# Reading a nanobody interface through its mutations

The surface our nanobody covers is a short helix and its neighboring loops, where acidic side chains mix with small polar and oily ones. It belongs to a carbohydrate-binding domain-containing protein from Bacillota. Every structure and every effect on binding described here is computed, not measured.

Target sequence: MTEYITGIFAQLPAWDDVAALPIDNFHWIALRGSQKPKAFAKFCGVLSKGLFARLWCFESEPKTVYTERDDPVYKDSCLELFLQPVVGRREYVNIEANSKGVFLSQFGKGRMRRDYLKQLTPLAPEVTVFQSGEGKNAAWGVEIFVPDSLISELYRVDYHTAPGVIKGNFYKCADAAATPHYAAAFPVGDAVLGFHNPGAFGKIILR

Starting nanobody: QVQLVESGGGLVQPGRSLRLSCAASGYSISNKAMAWYRQAPGKQRELVASIYSHGSTGYADSVKGRFTISRDNGKNTVYLQMNSLKPEDTAVYYCNVKWTDYWGQGTQVTVSS

Computed backbone of the complex, before any changes:
């Protein structure tokens, strides 16, 4: 699966109206471990406002060591949004958050030579957390808002969310947890370690 | 010749409001992203607010909820409504055409009791 068809709306809908995308392509199992928590993403656009994501996973005791913006939260239990929203531009934005809503965010063309968003602009994505269920059915998640203004500042273009096709991926990881795991919504493959693989980004179709 | 002329600055007490204007001449702002920046003594110039050609806006966290950027394309003018002013808002405020070297001369805003 390399495409995800979703909506573009005049205002943010109820999330029940947005199709879920499972984050269930586990990678590097032989090297890093075999835990497979269920995880899901929802994504949509709001006309001339921005891009909205809702990610969640069924993980009852998420690791949450990091507390400051731009800490290496990928070492915690972590949900991740990677977006390449501007047609013809190779740069992508990664937003990675732990279960307390602490996040890092960066901009660049690949794993190397990335800038943190706060070094480029005083504008920021909005990241909020939620929890549901109890015990073994406990879930945690994040809602992420990427405003058109943030995209405009990062790419230095006059961007607005509109119907069309953008690229991206959604991940679940826990790099330094007792039971590490790495999952992607669109497969990345096992040949090269890491989620910084824009060649493996899927199509996100806003219609 | 392109000119951006700011007006509306002044000395006000904390909690009060000011409205800044930036009138452009020799250049149409209708399809352009516009911004307000500010610079306090001894500090770097910082982005305050942006407005894009399609009407979306962005704000620095320090002013979000208190300041509003707007435009009137018919008057070729950009505005900054500044409410609930604080002493830390004291600065010279500059109008800018985003991603160009077109800047206004600045207007001083001083918030002091």
């Amino acid at each position: 699966m390399t495409e995800y068809i979703t909506g573009i709306f005049a205002q943010l809908p109820a999330w029940d109206d947005v199709a879920a995308l499972p984050i269930d392509n586990f990678h590097w199992i032989a090297l890093r471990g075999s835990q497979k928590p269920k995880a899901f993403a929802k994504f949509c656009g709001v006309l001339s406002k921005g891009l909205f994501a809702r990610l969640w996973c069924f993980e009852s005791e998420p690791k949450t060591v990091y507390t400051e913006r731009d800490d290496p939260v990928y070492k915690d239990s972590c949900l991740e949004l990677f977006l390449q929203p501007v047609v013809g531009r190779r740069e992508y934005v990664n937003i990675e958050a732990n279960s307390k809503g602490v996040f890092l965010s960066q901009f660049g063309k690949g794993r190397m030579r990335r800038d943190y968003l706060k070094q480029l602009t005083p504008l920021a994505p909005e990241v909020t957390v939620f929890q549901s269920g109890e015990g073994k059915n406990a879930a945690w998640g994040v809602e992420i808002f990427v405003p058109d203004s943030l995209i405009s500042e990062l790419y230095r273009v006059d961007y607005h969310t509109a119907p069309g096709v953008i690229k991206g991926n959604f991940y679940k990881c826990a790099d330094a947890a007792a039971t590490p795991h790495y999952a992607a919504a669109f497969p990345v493959g096992d040949a090269v370690l890491g989620f910084h693989n824009p060649g493996a980004f899927g199509k996100i179709i806003l219609r | 010749q392109v000119q951006l002329v700011e007006s509306g600055g002044g000395l006000v007490q904390p909690g009060r409001s000011l409205r800044l204007s930036c009138a452009a001449s020799g250049y149409s702002i209708s399809n352009k992203a516009m911004a307000w920046y500010r610079q306090a003594p001894g500090k770097q110039r910082e982005l305050v607010a942006s407005i894009y050609s399609h009407g979306s806006t962005g704000y620095a966290d320090s002013v979000k909820g208190r300041f509003t950027i707007s435009r009137d394309n018919g008057k070729n003018t950009v505005y900054l409504q500044m409410n609930s002013l604080k002493p830390e808002d004291t600065a010279v405020y500059y109008c800018n055409v985003k991603w160009t070297d077109y800047w206004g001369q600045g207007t001083q805003v001083t918030v002091s009791s």

Residues are numbered consecutively along each chain, without an antibody numbering scheme. Every mutation is in the binder, and each variant is built from and compared with the best design so far, called the reference.

## Y52H

Problem: The binder's Tyr52, in CDR2, rests against target Ser149, Ser152 and Asp158 and hydrogen-bonds to Glu153. Is Y52H bad news for binding?

Solution: Yes, the prediction is very bad news. No reliable binding arrangement emerges. Histidine is shorter and more polar, and probably cannot reproduce tyrosine's packing.

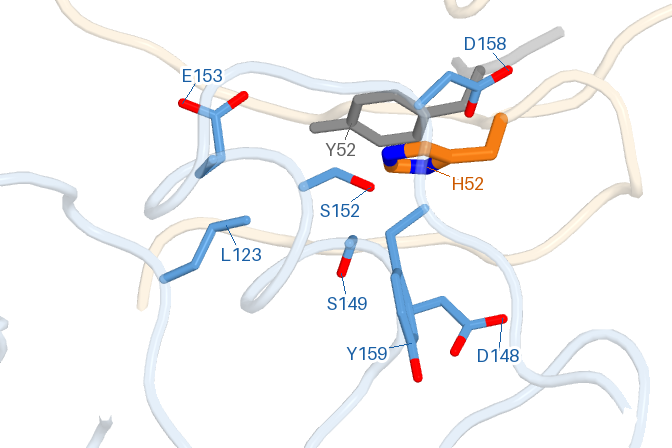
Y52H near target Ser149, Ser152, Glu153 and Asp158, with the old side chain gray, the new one orange and target residues blue. The close-ups each come from a single predicted structure, whose polar contacts are dashed; a bond that most other predictions lack is treated as absent in the text.

## S50Y

Problem: The binder's Ser50, in CDR2, only grazes target Glu153. How does the S50Y variant bind compared with the reference?

Solution: It is predicted to bind far more weakly, and its placement on the target becomes uncertain. A large aromatic ring may simply not fit where serine sits.

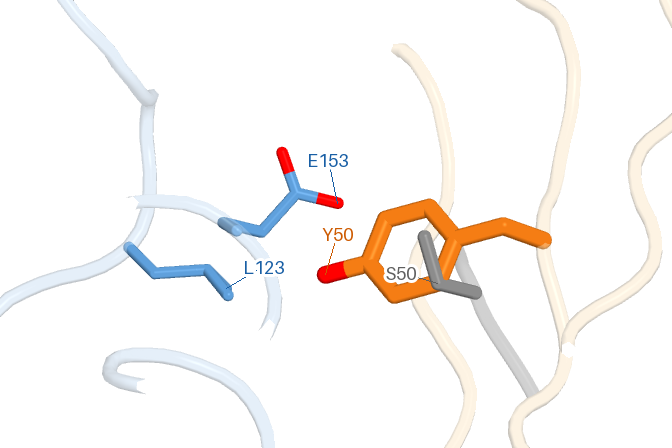
S50Y beside target Leu123 and Glu153.

## H54L

Problem: The binder's His54, also in CDR2, leans on the target's loop residue His160. Does the H54L variant bind less well than the reference?

Solution: No, it is predicted to bind better, and it becomes the reference. Leu54 lies against the same His160. With the partner unchanged, the gain plausibly comes from covering that ring with a nonpolar side chain, which sheds water more easily.

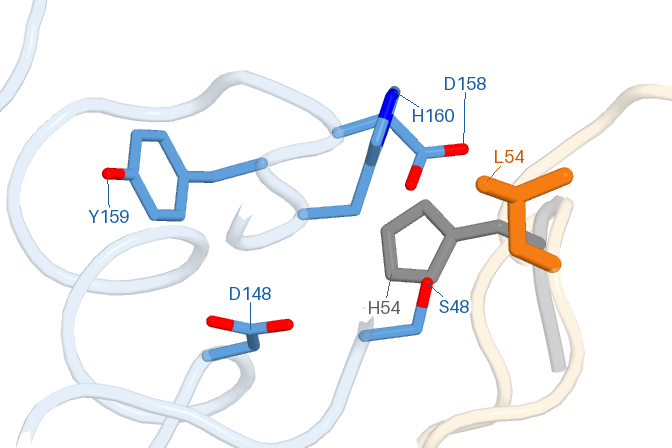
H54L with target Ser48, Asp158 and His160.

## S50R

Problem: Back at the binder's Ser50, with its faint contact to the acidic target Glu153, is S50R bad news?

Solution: Yes, predicted binding is far worse. The binder adopts another pose, in which Arg50 has no lasting partner. Opposite charges can attract, but arginine is probably too long for this spot.

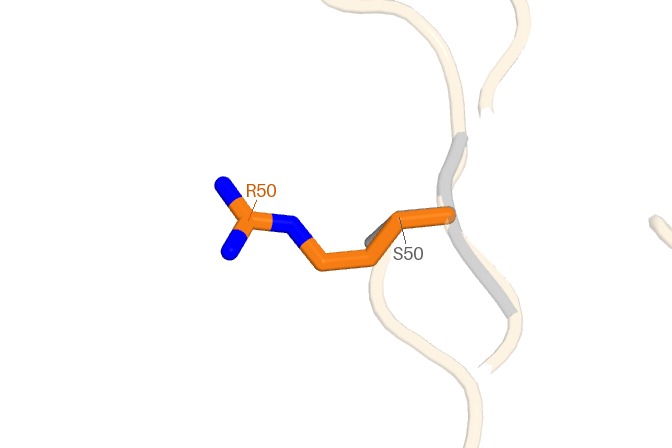
S50R, with the earlier binder superimposed on the new pose and no target residue near enough to show.

## S50N

Problem: S50N puts a neutral amide in place of the serine that brushes target Glu153. How does this variant compare with the reference?

Solution: Its modelled binding is much weaker. Asn50 does hydrogen-bond to Glu153, but the binder's framework residue Leu47 loses its packing against that glutamate. Even modest extra bulk seems to disturb the neighbors, at a cost the new bond does not repay.

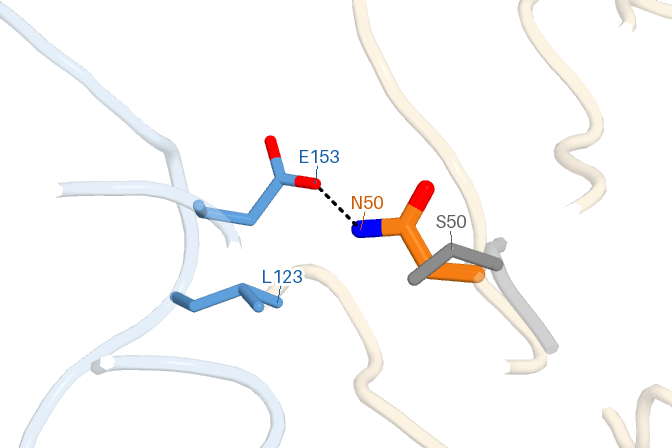
S50N next to target Leu123 and Glu153.

## L54G

Problem: The binder's Leu54 covers target His160, and L54G removes its side chain. Does this variant bind less well?

Solution: Yes, less well in the prediction. Gly54 makes only glancing contact with target Ser48 and His160. The lost packing is the likely cause, though glycine may also loosen the loop.

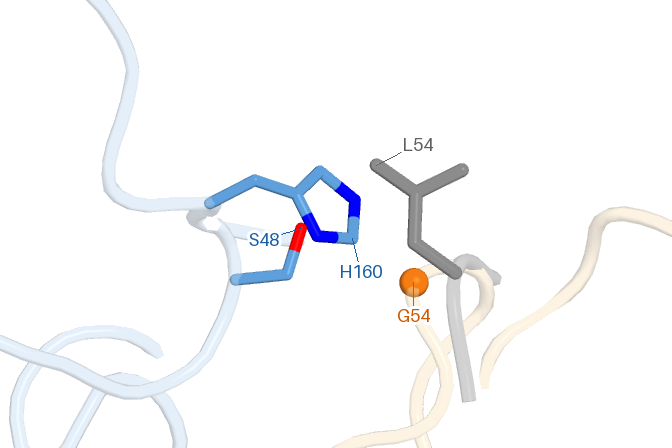
L54G facing target Ser48 and His160.

## S53K

Problem: The binder's Ser53, in CDR2, hydrogen-bonds to target Asp158 through both backbone and side chain. Is S53K bad news?

Solution: Yes, the computed loss is large. In a changed pose, Lys53 forms a salt bridge with target Asp115, bonds backbone to backbone with Gln119 and lies against Leu120. The binder's Trp99, in CDR3, leaves target Ser152. Lysine apparently cannot take over serine's short-range grip on Asp158, and its new partners do not compensate.

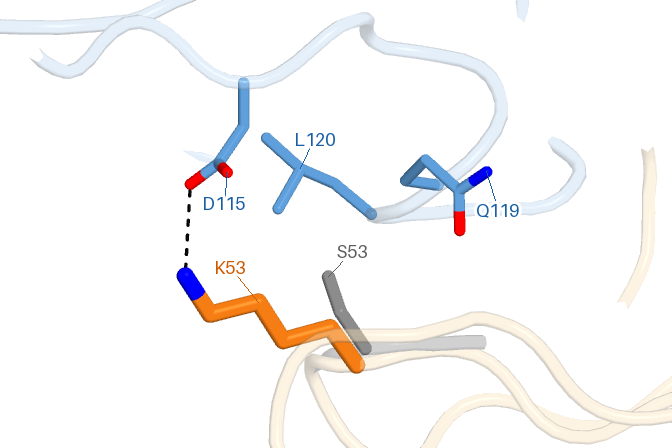
S53K near target Asp115, Gln119 and Leu120, with the earlier binder superimposed on the new pose.

## K32P

Problem: The binder's Lys32, in CDR1, has no consistent contact with the target. How does the K32P variant bind relative to the reference?

Solution: Far more weakly, by prediction, with no dependable docked structure. Contacts do not explain this. Proline restricts the backbone and lacks an amide hydrogen, so it may distort the binder itself.

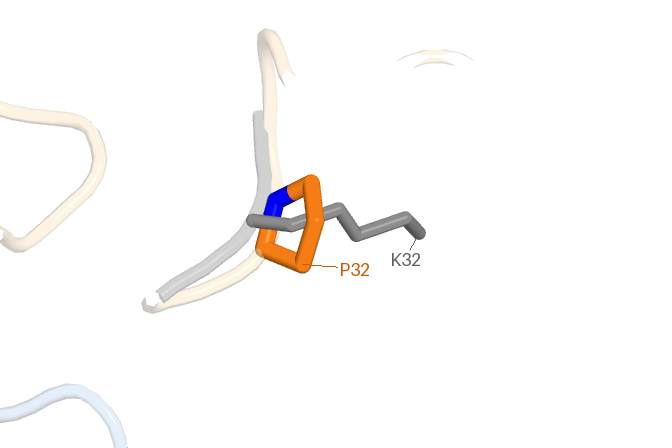
K32P superimposed on the earlier design's pose, with no target residue in range.

## L54K

Problem: L54K puts a charged residue where the binder's leucine meets target His160. Does this variant bind less well?

Solution: No, it is expected to bind about as well, and the reference keeps Leu54. Lys54 still rests on His160. Its hydrocarbon stem probably stands in for leucine, while its charged tip can stay in water.

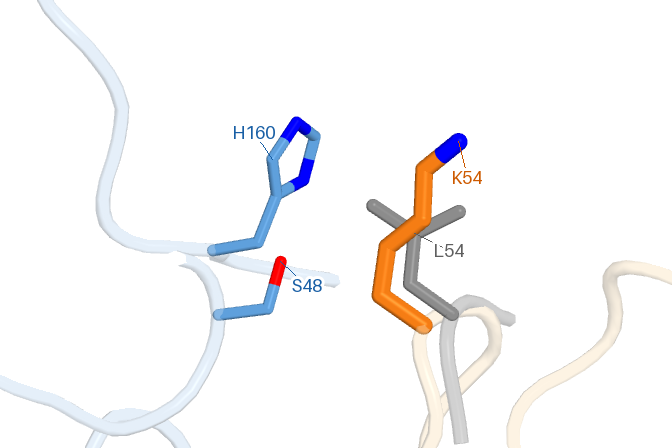
L54K alongside target Ser48 and His160.

## S53N

Problem: The binder's Ser53 holds target Asp158 by its hydroxyl and its backbone. Is S53N, another polar residue, bad news?

Solution: Yes, predicted binding is worse. Asn53 keeps the backbone hydrogen bond, but the side-chain bond disappears. Polarity alone seems insufficient: the donor must also have the right reach and direction.

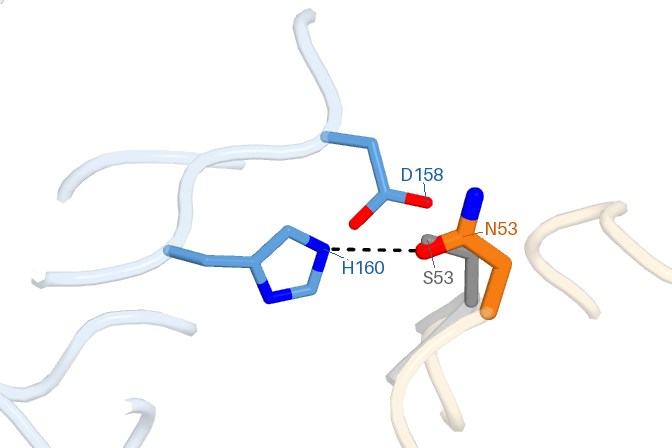
S53N with target Asp158 and His160.

## Y52L

Problem: The binder's Tyr52 contacts target Ser149, Ser152 and Asp158 and hydrogen-bonds to Glu153. How does the Y52L variant bind compared with the reference?

Solution: It is predicted to bind more tightly and becomes the reference. Leu52 settles against Asp148 and Ser152 on the target helix, giving up the bond to Glu153. Since histidine fails here, smaller size alone is not the answer; a compact, nonpolar shape probably suits this surface.

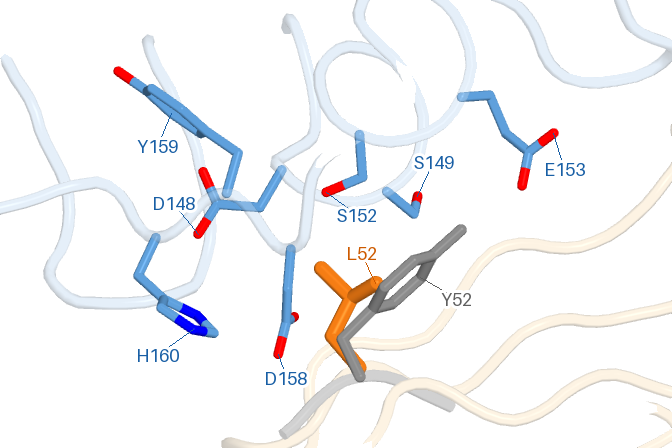
Y52L among target Asp148, Ser149, Ser152, Glu153 and Asp158.

## S50T

Problem: In the current reference, the binder's Ser50 lightly touches target Leu123, Ser149 and Glu153. Does the S50T variant bind less well?

Solution: No, modelled binding improves, and we carry Thr50 forward. It makes the same light contacts, while the binder's Leu52 now also reaches target His160. Threonine keeps the hydroxyl and adds only a methyl group, which may snug up the interface without the crowding suspected for asparagine, arginine and tyrosine.

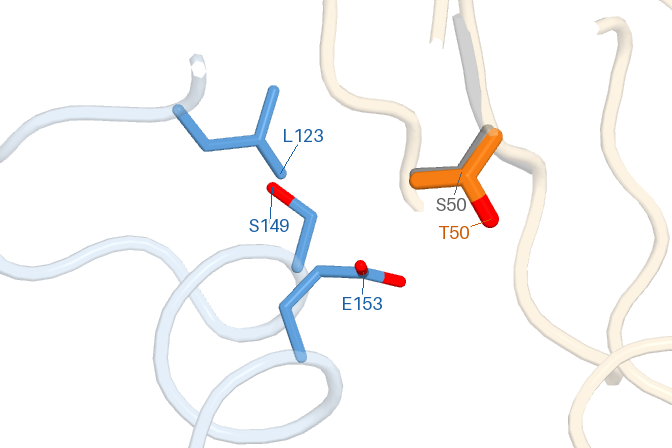
S50T near target Leu123, Ser149 and Glu153.

## T57L

Problem: The binder's Thr57, in CDR2, hydrogen-bonds through its backbone to target Ser149. Is T57L bad news?

Solution: Yes, binding is predicted to weaken. The bond survives, and the binder's Asp61 gains a backbone bond with target Pro122, but Leu52 loses touch with His160. The binder may shift unfavorably, although these contacts do not settle the cause.

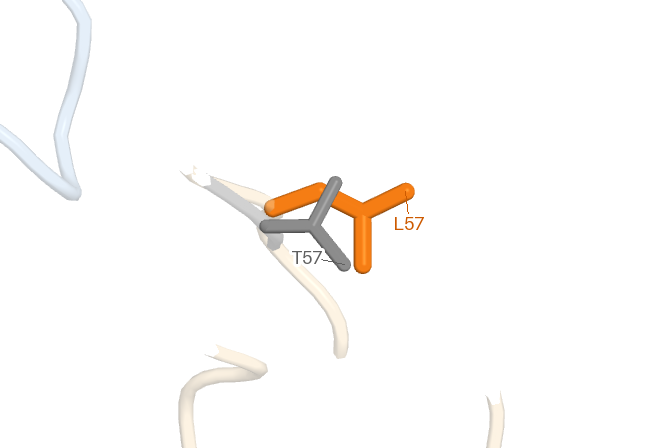
T57L, with no target residue close enough to appear.

## S53P

Problem: The binder's Ser53 now hydrogen-bonds to target His160 as well as Asp158. How does the S53P variant compare with the reference?

Solution: Its predicted binding is far weaker. Pro53 merely rests against Asp158. The binder's Leu52 leaves target Ser152, Leu54 picks up Ser48, and Trp99 gains Glu153 while trading its packing against Asp158 for a hydrogen bond. Proline has neither a hydroxyl nor a backbone hydrogen to donate, which probably explains the loss.

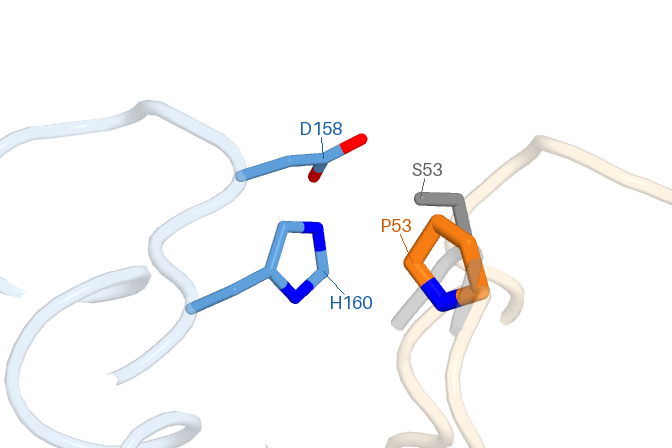
S53P beside target Asp158 and His160.

## L52Y

Problem: The binder's Leu52 sits against target Asp148, Ser152 and His160. L52Y restores tyrosine, now with Thr50 nearby. Does this variant bind less well?

Solution: Yes, far less well in the prediction. Tyr52 recovers its original contacts and hydrogen-bonds to the backbone of target Ser149, but the binder's Leu47 loses target Leu123. The bulky ring may hold the surfaces in a poorer fit, whatever hydrogen bonds it brings.

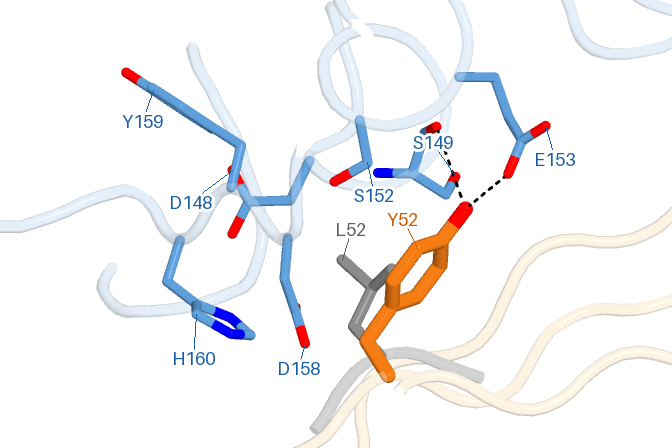
L52Y amid target Asp148, Ser149, Ser152, Glu153, Asp158 and His160.

## Y59L

Problem: The binder's Tyr59, at the end of CDR2, just skims target Leu123. Is Y59L bad news?

Solution: No, the prediction is neither good nor bad, so the reference keeps tyrosine. Leu59 only brushes target Pro122 and Leu123, suggesting that neither side chain contributes much.

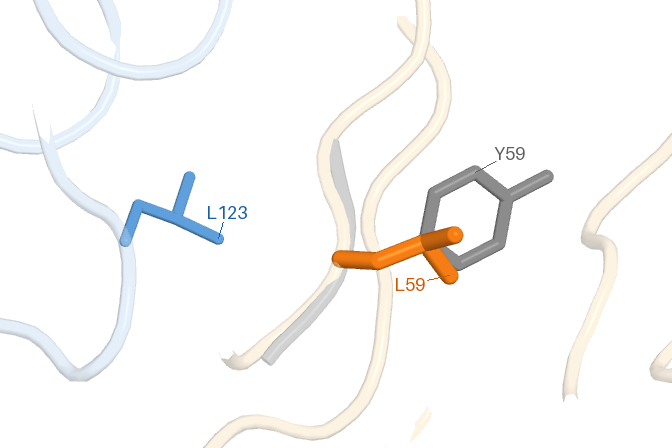
Y59L near target Leu123.

## The resulting design

The best design overall carries S50T/Y52L/H54L. It is predicted to bind far better than the starting nanobody, with a confidently modelled interface.

Final nanobody: QVQLVESGGGLVQPGRSLRLSCAASGYSISNKAMAWYRQAPGKQRELVATILSLGSTGYADSVKGRFTISRDNGKNTVYLQMNSLKPEDTAVYYCNVKWTDYWGQGTQVTVSS

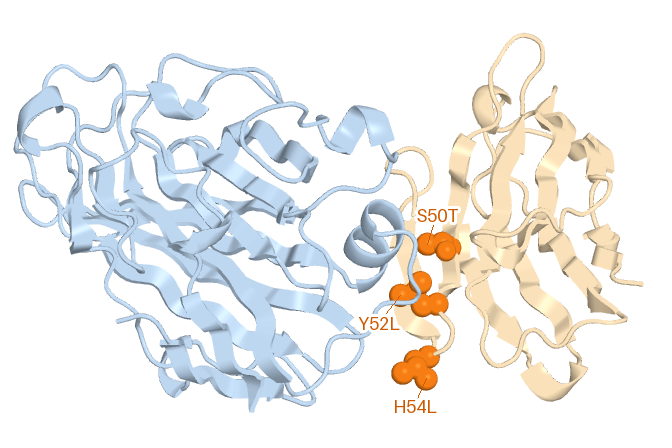
The whole final complex, with the target pale blue, the binder pale orange and the side chains that differ from the start as orange spheres.

## What this target wants from a binder

The predictions favor a closely fitted CDR2. Binder position 53 wants serine, hydrogen-bonding to target Asp158 and His160. Position 52 does best with leucine, compact and nonpolar against Asp148, Ser152 and His160. Position 54 wants a hydrocarbon stretch over His160, from leucine or lysine. Position 50 prefers threonine, and so does position 57, whose backbone bonds to Ser149.

Around this core, the binder's Leu47 meets target Pro122, Leu123 and Glu153, Ala60 meets Pro122, and Trp99 covers Ser152, Arg156, Val157 and Asp158. Binder Lys98 and Lys64 form salt bridges with target Glu153 and Glu126, respectively. These residues are never varied here, so their importance is inferred from contacts alone.

The predictions argue against anything larger than threonine at binder position 50, histidine or tyrosine at 52, replacing Ser53, glycine at 54, leucine at 57 and proline at 32. On this acidic surface, they favor good fit over an added positive charge or hydrogen bond that displaces existing packing.